Student: What is the target, and where does the binder sit on it?

Tutor: It is a HypC/HybG/HupF family hydrogenase formation chaperone from Eubacteriales. The binder, an antibody Fv, is modelled against its C-terminal helix and tail, along with nearby strands and the N-terminal loop. All structures and binding changes here are computed predictions, unconfirmed by measurement.

Student: The target sequence is: MCVALPGTVISCDGDSAVVDFSGNRVRAKTGLVDVAPGDKVLVHAGCVLQKMREEEAVELERLFKELGDVG

The starting binder, with its heavy chain (HC) and light chain (LC) each numbered sequentially, is: VH: QVQLVQSGAEVKKPGASVKVSCKASGYTSKIYLINWMRQAPGQGLEWMGWILSYTGFKTYADKFQGRVTFTLDTSISTAYMELSRLRSDDTAVYYCARYEARKSPSDPIQDIWGQGTLVTVSS VL: DVVMTQSPLSLPVTLGQPASISCRSSQSLVNSNGNTSLHWYLQKPGQSPQLLIYLVSNRNSGVPDRFSGSGSGTDFTLKISRVEAEDVGVYYCMQRDLLSSTFGQGTKLEIK

Structure prediction before any mutation:
């Protein structure tokens, strides 16, 4: 799957962060994106692409969950 | 009320390009997915791909890879499909369809289609 | 790629009689969360397609209860318990996947 996924930053460690995707925690590289715990972020191919506004992140999460549920 | 209004019919010569627009009204969400389909005269539906709002991620069906481009102008709530190097067998009605997540599982599925745009490719 | 095969392709039906449309996929449509991503659309004459049934058996808003969907894995059926004049059109089954989507060939339902 090559689609960017929304997630929540749990912790930061150097140039990487642990990101939660609906209960699944994975490590992603932050690169030049300055993140903090609690930030909503868009992740693609193991990298944080950008920070997101909370409302938009929640809405995108809902879209992907529904697409997984309804096909 | 929500609706999708597509641009008008077009007549093109082989080798040209066409850009079909799909304007949404009555929607307030910034997060949605636009599918593109086509239907040649007397034939069935064919999926061309989708574009995701916000991120701009897009997927093209293999058949159209390299010839089709999807874009969005969110400031005017309009999606575009551009198909290049047209052939006579690209003659079809082209449809856009907007999908948004339901706010509750009890809500109806929001899968609204535009009225279609006839593109005729002839010499 | 997933191939969706409908039968019959032409379905003449007497008003008030039942109708049944079959759809077969080339591979299982059960996804990792246990849902089956098989949907049915109706395209009435001169109109855009509209969603009738999603996830095999769920009627979309405004769809009469005479429409029902069933099936599992690779074999699916749309049934109309009593055909009405407004049911005329072309019925498509469709599988949806984030990376690709595929329609069946369509079944043209006509009143004979």
């Amino acid at each position: 799957m090559c689609v960017a996924l929304p997630g929540t930053v749990i912790s930061c460690d150097g140039d990487s962060a642990v990101v939660d995707f609906s209960g699944n925690r994975v490590r992603a590289k932050t690169g030049l994106v300055d993140v903090a715990p609690g930030d909503k972020v868009l992740v693609h191919a193991g990298c944080v692409l950008q920070k997101m506004r909370e409302e938009e992140a929640v809405e995108l999460e809902r879209l992907f969950k529904e697409l997984g549920d309804v096909g | 009320q929500v609706q999708l209004v597509q641009s008008g019919a077009e007549v093109k010569k082989p080798g040209a390009s066409v850009k079909v627009s799909c304007k949404a009204s009555g929607y307030t969400s910034k997060i949605y997915l636009i599918n593109w389909m086509r239907q040649a005269p007397g034939q069935g539906l064919e999926w061309m791909g989708w574009i995701l709002s916000y991120t701009g991620f897009k997927t093209y069906a293999d058949k159209f890879q390299g010839r089709v481009t999807f874009t969005l102008d969110t400031s005017i709530s309009t999606a575009y499909m551009e198909l290049s190097r047209l052939r006579s067998d690209d003659t079809a009605v082209y449809y856009c369809a907007r999908y948004e997540a339901r706010k509750s599982p009890s809500d109806p599925i929001q899968d609204i289609w535009g009225q279609g745009t006839l593109v005729t490719v002839s010499s | 790629d997933v191939v969706m095969t409908q039968s019959p392709l032409s379905l003449p039906v007497t008003l008030g009689q039942p109708a049944s449309i079959s759809c077969r996929s080339s591979q299982s449509l059960v996804n990792s969360n246990g849902n089956t991503s098989l949907h049915w659309y109706l395209q009435k004459p001169g109109q855009s397609p509209q969603l009738l049934i999603y996830l095999v058996s769920n009627r979309n808003s405004g769809v009469p209860d005479r429409f029902s969907g069933s099936g599992s894995g690779t074999d699916f059926t749309l049934k109309i318990s009593r055909v009405e004049a407004e049911d005329v059109g072309v019925y498509y089954c469709m599988q949806r996947d984030l990376l690709s989507s595929t329609f069946g060939q369509g079944t043209k339902l006509e009143i004979k």

Residues without a chain label are the target's. Does LC Asn33Asp improve complementarity at the interface?

Tutor: No, predicted binding is about the same, so the start remains our template, the best design so far. In CDR-L1, the asparagine hydrogen bonds to Asp69 and the Gly68 backbone, while aspartate finds no steady partner. Those bonds may matter little, or new packing of HC Ile31 against Glu56 may compensate.

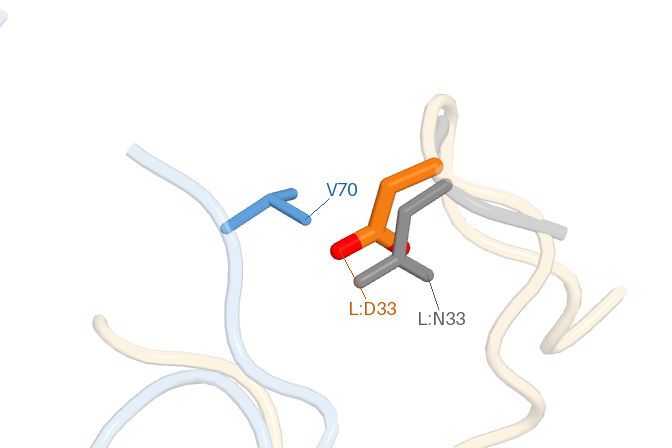
LC Asn33Asp near Val70, with the old binder overlaid on the new pose, the old side chain gray, the new one orange and the target blue. Throughout, dashed lines are the polar contacts of just the one model drawn; the text goes by what most predictions agree on, which may be fewer bonds.

Student: Rate LC Asn35Leu as positive, negative or null for affinity.

Tutor: Positive, by prediction, and it becomes the template. This CDR-L1 position trades a hydrogen bond to the Asp69 backbone for packing against Glu66. The pose shifts, and LC Asn31 gains bonds to the Glu66 and Leu67 backbones, so the benefit may come from the whole loop settling differently.

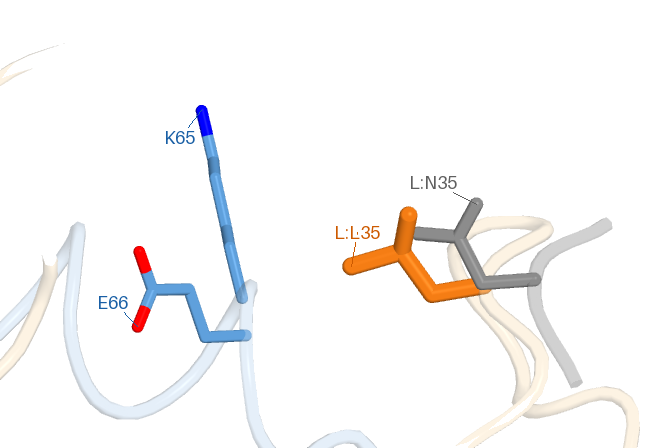
LC Asn35Leu beside Lys65 and Glu66, with the old binder overlaid on the new pose.

Student: Tell me what HC Phe57Gln does to affinity.

Tutor: It raises predicted affinity and is carried forward. The CDR-H2 phenylalanine rests against Cys2 and Val3. Glutamine lies against Val3 and Ala4 and hydrogen bonds to the Ala4 backbone. An amide probably suits this loop because it can satisfy a backbone group that a phenyl ring cannot.

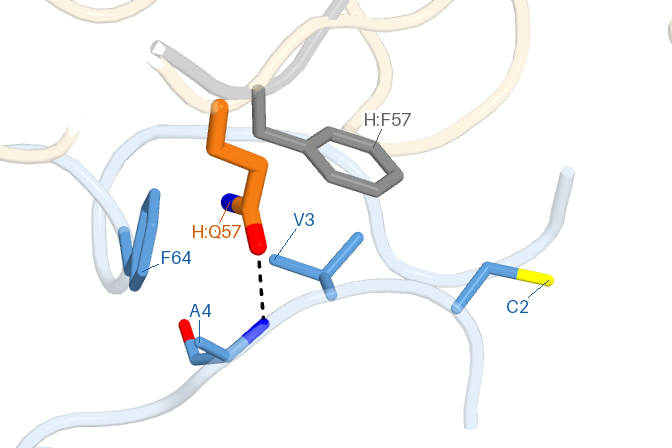
HC Phe57Gln with Cys2, Val3, Ala4 and Phe64.

Student: Does the LC Asp97Ser variant still hold onto the target as well as before?

Tutor: Yes, about as well in the model, and the template keeps aspartate. That CDR-L3 residue touches Gly68 and hydrogen bonds to the backbone from Asp69 to Gly71, whereas serine only grazes the tail. Bonds to a possibly mobile chain end may be worth little.

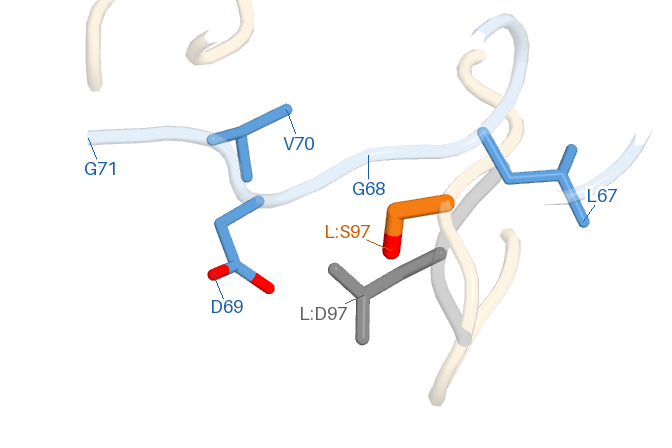
LC Asp97Ser with the target's Leu67 through Gly71.

Student: What does HC Thr55Ala do to the binder's affinity?

Tutor: It raises computed affinity and joins the template. Threonine in CDR-H2 leans on Leu42, while alanine just brushes Leu42 and Gln50. Next door, HC Tyr54 switches its hydrogen bond from Glu56 to Gln50, so the smaller side chain may let the tyrosine sit better.

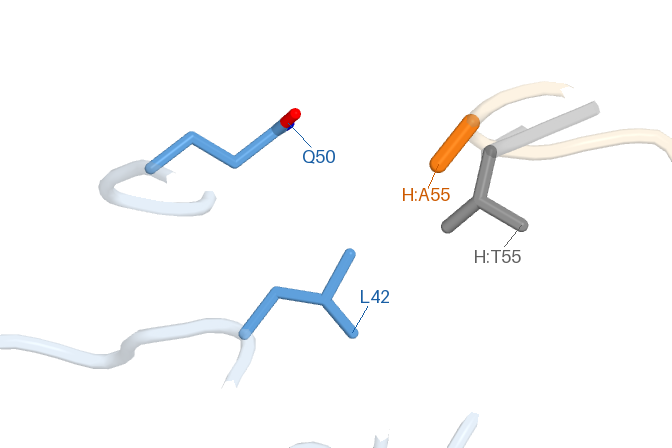
HC Thr55Ala beside Leu42 and Gln50.

Student: Does the HC Lys103Ser variant bind less or more avidly than the template?

Tutor: Less avidly, by prediction. The CDR-H3 lysine makes only glancing contact with Glu59 and Arg62, and serine bonds to Arg62 through its own backbone. That does not explain the decline, though elsewhere LC Leu35 loses its packing with Glu66, and LC Leu98 with Val3.

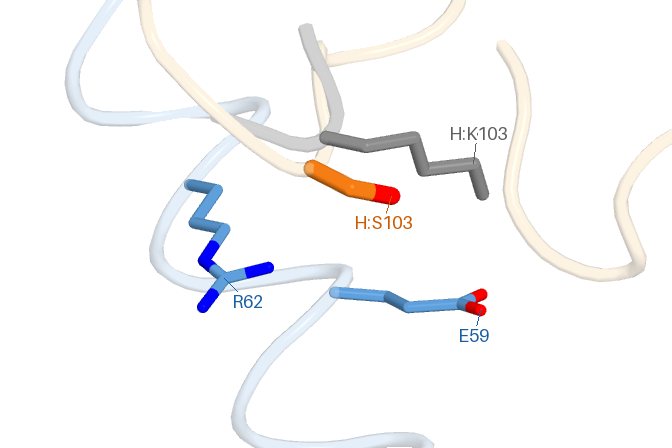
HC Lys103Ser near Glu59 and Arg62.

Student: Does LC Leu98Tyr improve complementarity with the target?

Tutor: No, modelled binding worsens. The CDR-L3 leucine nestles among Val3, Phe64 and Leu67. Tyrosine keeps the backbone bond to Gly68 and still meets Val3 and Leu67, but touches Asp69 instead of Phe64. Its ring may be too bulky to settle comfortably here.

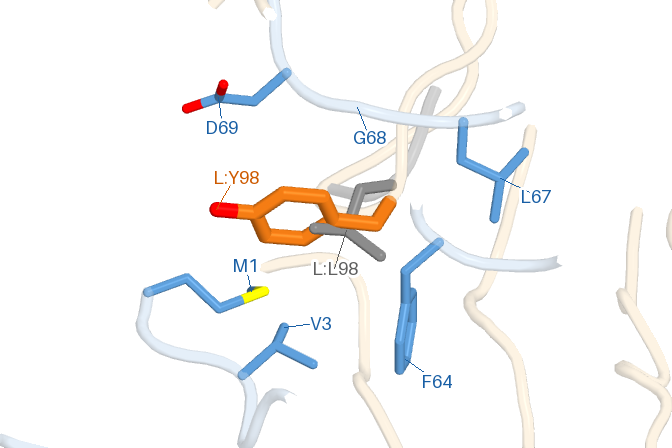
LC Leu98Tyr with Val3, Phe64, Leu67, Gly68 and Asp69.

Student: Is HC Ala101Phe positive, negative or null for affinity?

Tutor: Negative, the prediction says. This CDR-H3 alanine sits against Arg62 and Leu63 on the helix. Phenylalanine also reaches Glu59, but neighbouring HC Arg102 loses its backbone hydrogen bond to Glu66. The larger side chain probably disturbs the loop's close approach.

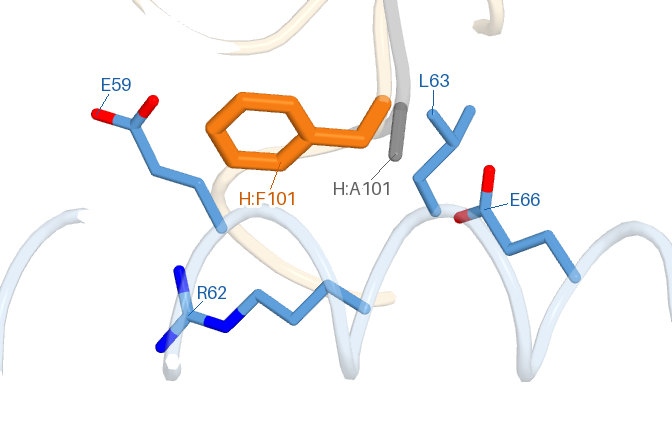
HC Ala101Phe with Glu59, Arg62, Leu63 and Glu66.

Student: Tell me how HC Gln57Trp affects affinity.

Tutor: It lowers predicted affinity sharply. Tryptophan spreads across Val3, Ala4, Leu42 and Phe64, but gives up glutamine's bond to the Ala4 backbone. Both aromatic residues fare worse than glutamine here, which suggests that a well-placed polar group is worth more than broad hydrophobic contact.

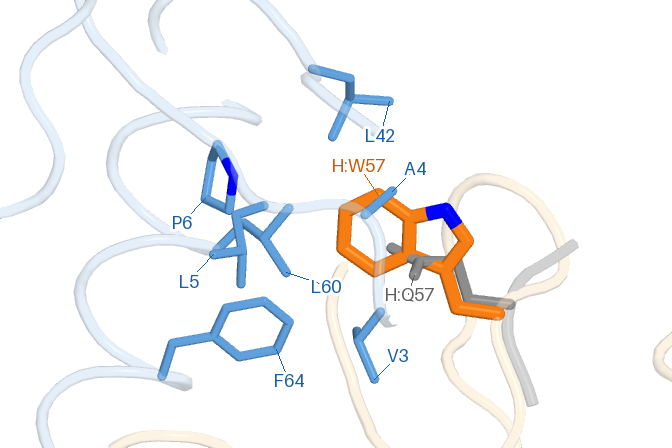
HC Gln57Trp with target residues including Val3, Ala4, Leu42 and Phe64.

Student: Does the LC Asn31Tyr variant hold on as well as the template?

Tutor: No, it is expected to hold on less well. In the current template, this CDR-L1 asparagine bonds to the Lys65 and Leu67 backbones at the helix end. Tyrosine lies against Asp69 instead, and LC Asn33 and LC Leu35 lose their packing. A compact amide seems better suited to the free carbonyls typical of a helix end.

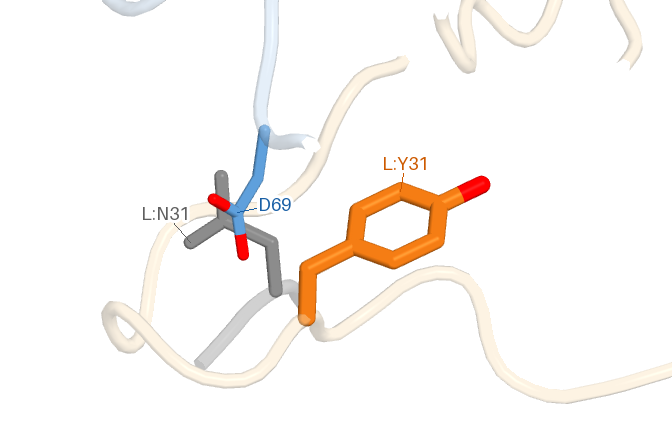
LC Asn31Tyr near Asp69, with the old binder overlaid on the new pose.

Student: What does HC Ala101Glu do to affinity?

Tutor: It lowers it in the model. Glutamate keeps alanine's contacts with Arg62 and Leu63 and adds a salt bridge to Arg62. However, HC Leu33 comes off Leu63, and the HC Arg102 backbone again loses Glu66. As with phenylalanine, size is the likely problem, even with a complementary charge.

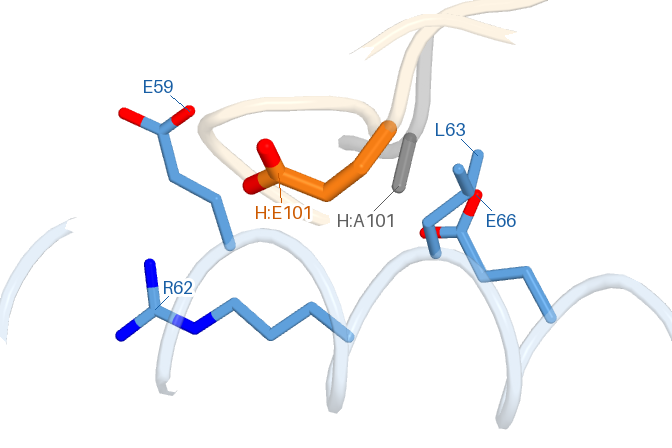
HC Ala101Glu with Glu59, Arg62, Leu63 and Glu66.

Student: Is the LC Leu98Asn variant a less or more avid binder than the template?

Tutor: About equally avid, by prediction, so leucine stays. Asparagine keeps Val3, exchanges Phe64 and Leu67 for Val70, and moves its backbone bond from Gly68 to Asp69. Leucine's hydrophobic contacts therefore look replaceable, which points to bulk as tyrosine's drawback.

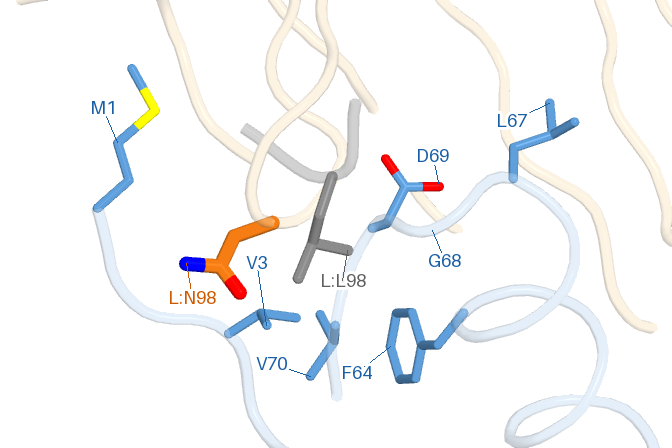
LC Leu98Asn with Val3, Phe64 and Leu67 through Val70.

Student: Does HC Leu52Gly improve the fit at the interface?

Tutor: No, predicted binding worsens. The CDR-H2 leucine covers Leu60 and Phe64 on the helix's hydrophobic face, and glycine makes no lasting contact. Removing the side chain probably leaves a gap and may also loosen the loop.

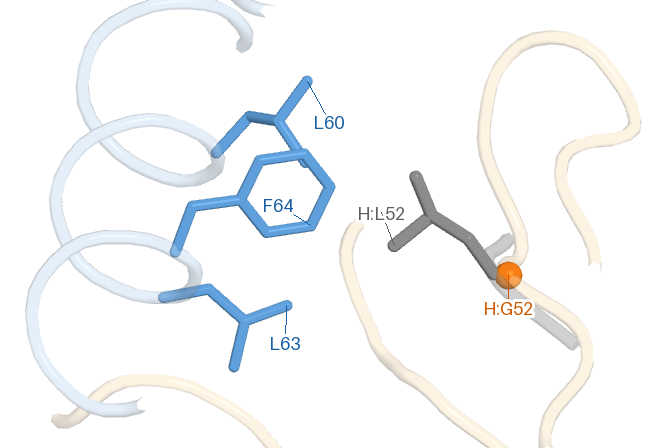
HC Leu52Gly beside Leu60, Leu63 and Phe64.

Student: Rate HC Tyr54Ile as positive, negative or null.

Tutor: Negative for computed affinity. This CDR-H2 tyrosine rests against Met52 and Glu56 and hydrogen bonds to Gln50. Isoleucine only skims Leu42, Met52 and Leu60. This partly polar patch apparently rewards the reach and hydroxyl group that isoleucine lacks.

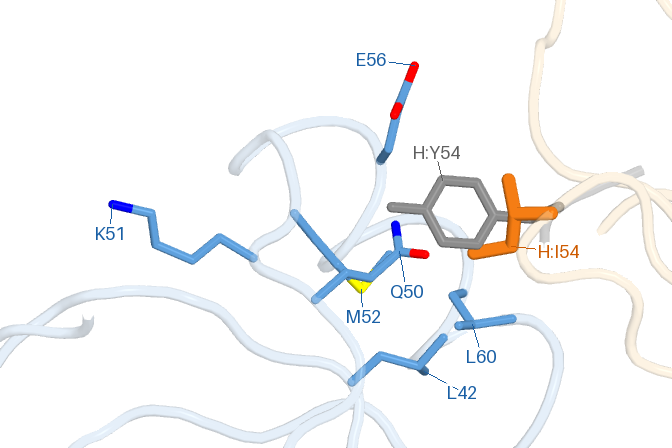
HC Tyr54Ile with Leu42, Gln50, Met52, Glu56 and Leu60.

Student: Tell me what LC Ser37Asn does to affinity.

Tutor: It raises predicted affinity, giving a new template. Serine in CDR-L1 bonds to the Glu66 backbone and touches Leu67, while asparagine bonds to the backbones of both. The longer amide may cap the helix end more fully. New bonds elsewhere, including one from the HC Arg102 backbone to Arg62, could also contribute.

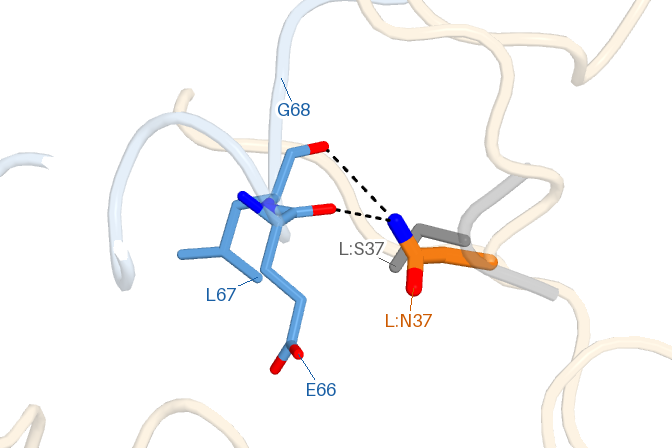
LC Ser37Asn beside Glu66, Leu67 and Gly68.

Student: Does the HC Leu52Trp variant still hold on as well as before?

Tutor: No, it is predicted to hold on far less well. Tryptophan meets Leu60 and Phe64 just as leucine does, but HC Leu33 loses Leu63, HC Trp50 loses Val3, and HC Tyr54 loses Glu56. The big ring probably props its neighbours away from the target. Together with glycine, it suggests a space sized for leucine.

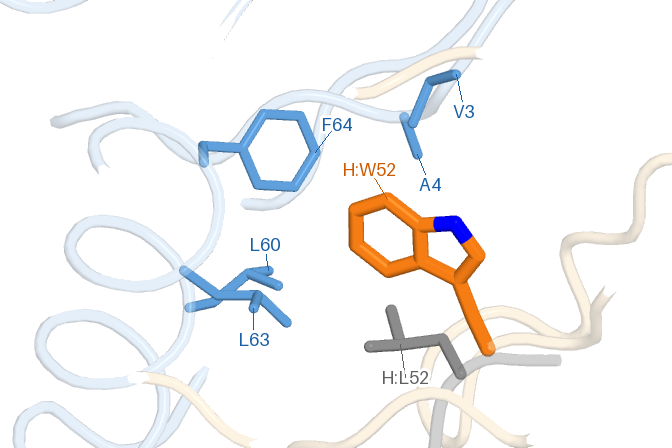
HC Leu52Trp with Val3, Ala4, Leu60, Leu63 and Phe64.

Student: Which design is best overall?

Tutor: The one carrying LC Asn35Leu, HC Phe57Gln, HC Thr55Ala and LC Ser37Asn. With these mutations it is predicted to bind far better than the start, and its interface is modelled with confidence.

Its sequence is: VH: QVQLVQSGAEVKKPGASVKVSCKASGYTSKIYLINWMRQAPGQGLEWMGWILSYAGQKTYADKFQGRVTFTLDTSISTAYMELSRLRSDDTAVYYCARYEARKSPSDPIQDIWGQGTLVTVSS VL: DVVMTQSPLSLPVTLGQPASISCRSSQSLVNSNGLTNLHWYLQKPGQSPQLLIYLVSNRNSGVPDRFSGSGSGTDFTLKISRVEAEDVGVYYCMQRDLLSSTFGQGTKLEIK

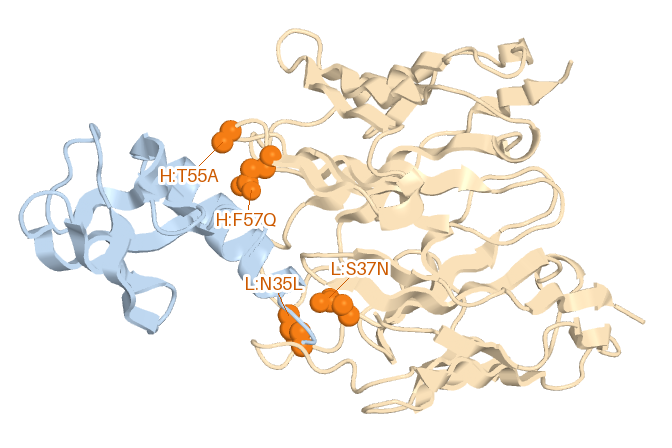
The whole final complex, with the target pale blue, the binder pale orange and the side chains that differ from the start as orange spheres.

Student: What does this target want from a binder?

Tutor: The predictions favor snug hydrophobic cover for Leu60, Leu63, Phe64 and Leu67, with a medium-sized leucine at HC 52 and a small alanine at HC 101, supported by HC Leu33 and HC Tyr99. Alongside them, HC Arg102 pairs with Glu66, and lysine is preferred to serine at HC 103. Against the strands, they favor tyrosine at HC 54 with a small neighbour at HC 55.

They also favor amides that reach the target's backbone: glutamine at HC 57 for Ala4, and asparagines at LC 31 and LC 37 for the helix end, with leucine at LC 35 against Glu66. Contacts with the tail look more forgiving, since LC 33 tolerates aspartate, LC 97 serine and LC 98 asparagine.

The predictions argue against stripping away HC Leu52 or HC Tyr54, placing glutamate at HC 101, or putting large aromatics at HC 52, HC 57, HC 101, LC 31 or LC 98. On this target, extra bulk tends to cost backbone hydrogen bonds or neighbouring packing, even when it adds contacts of its own.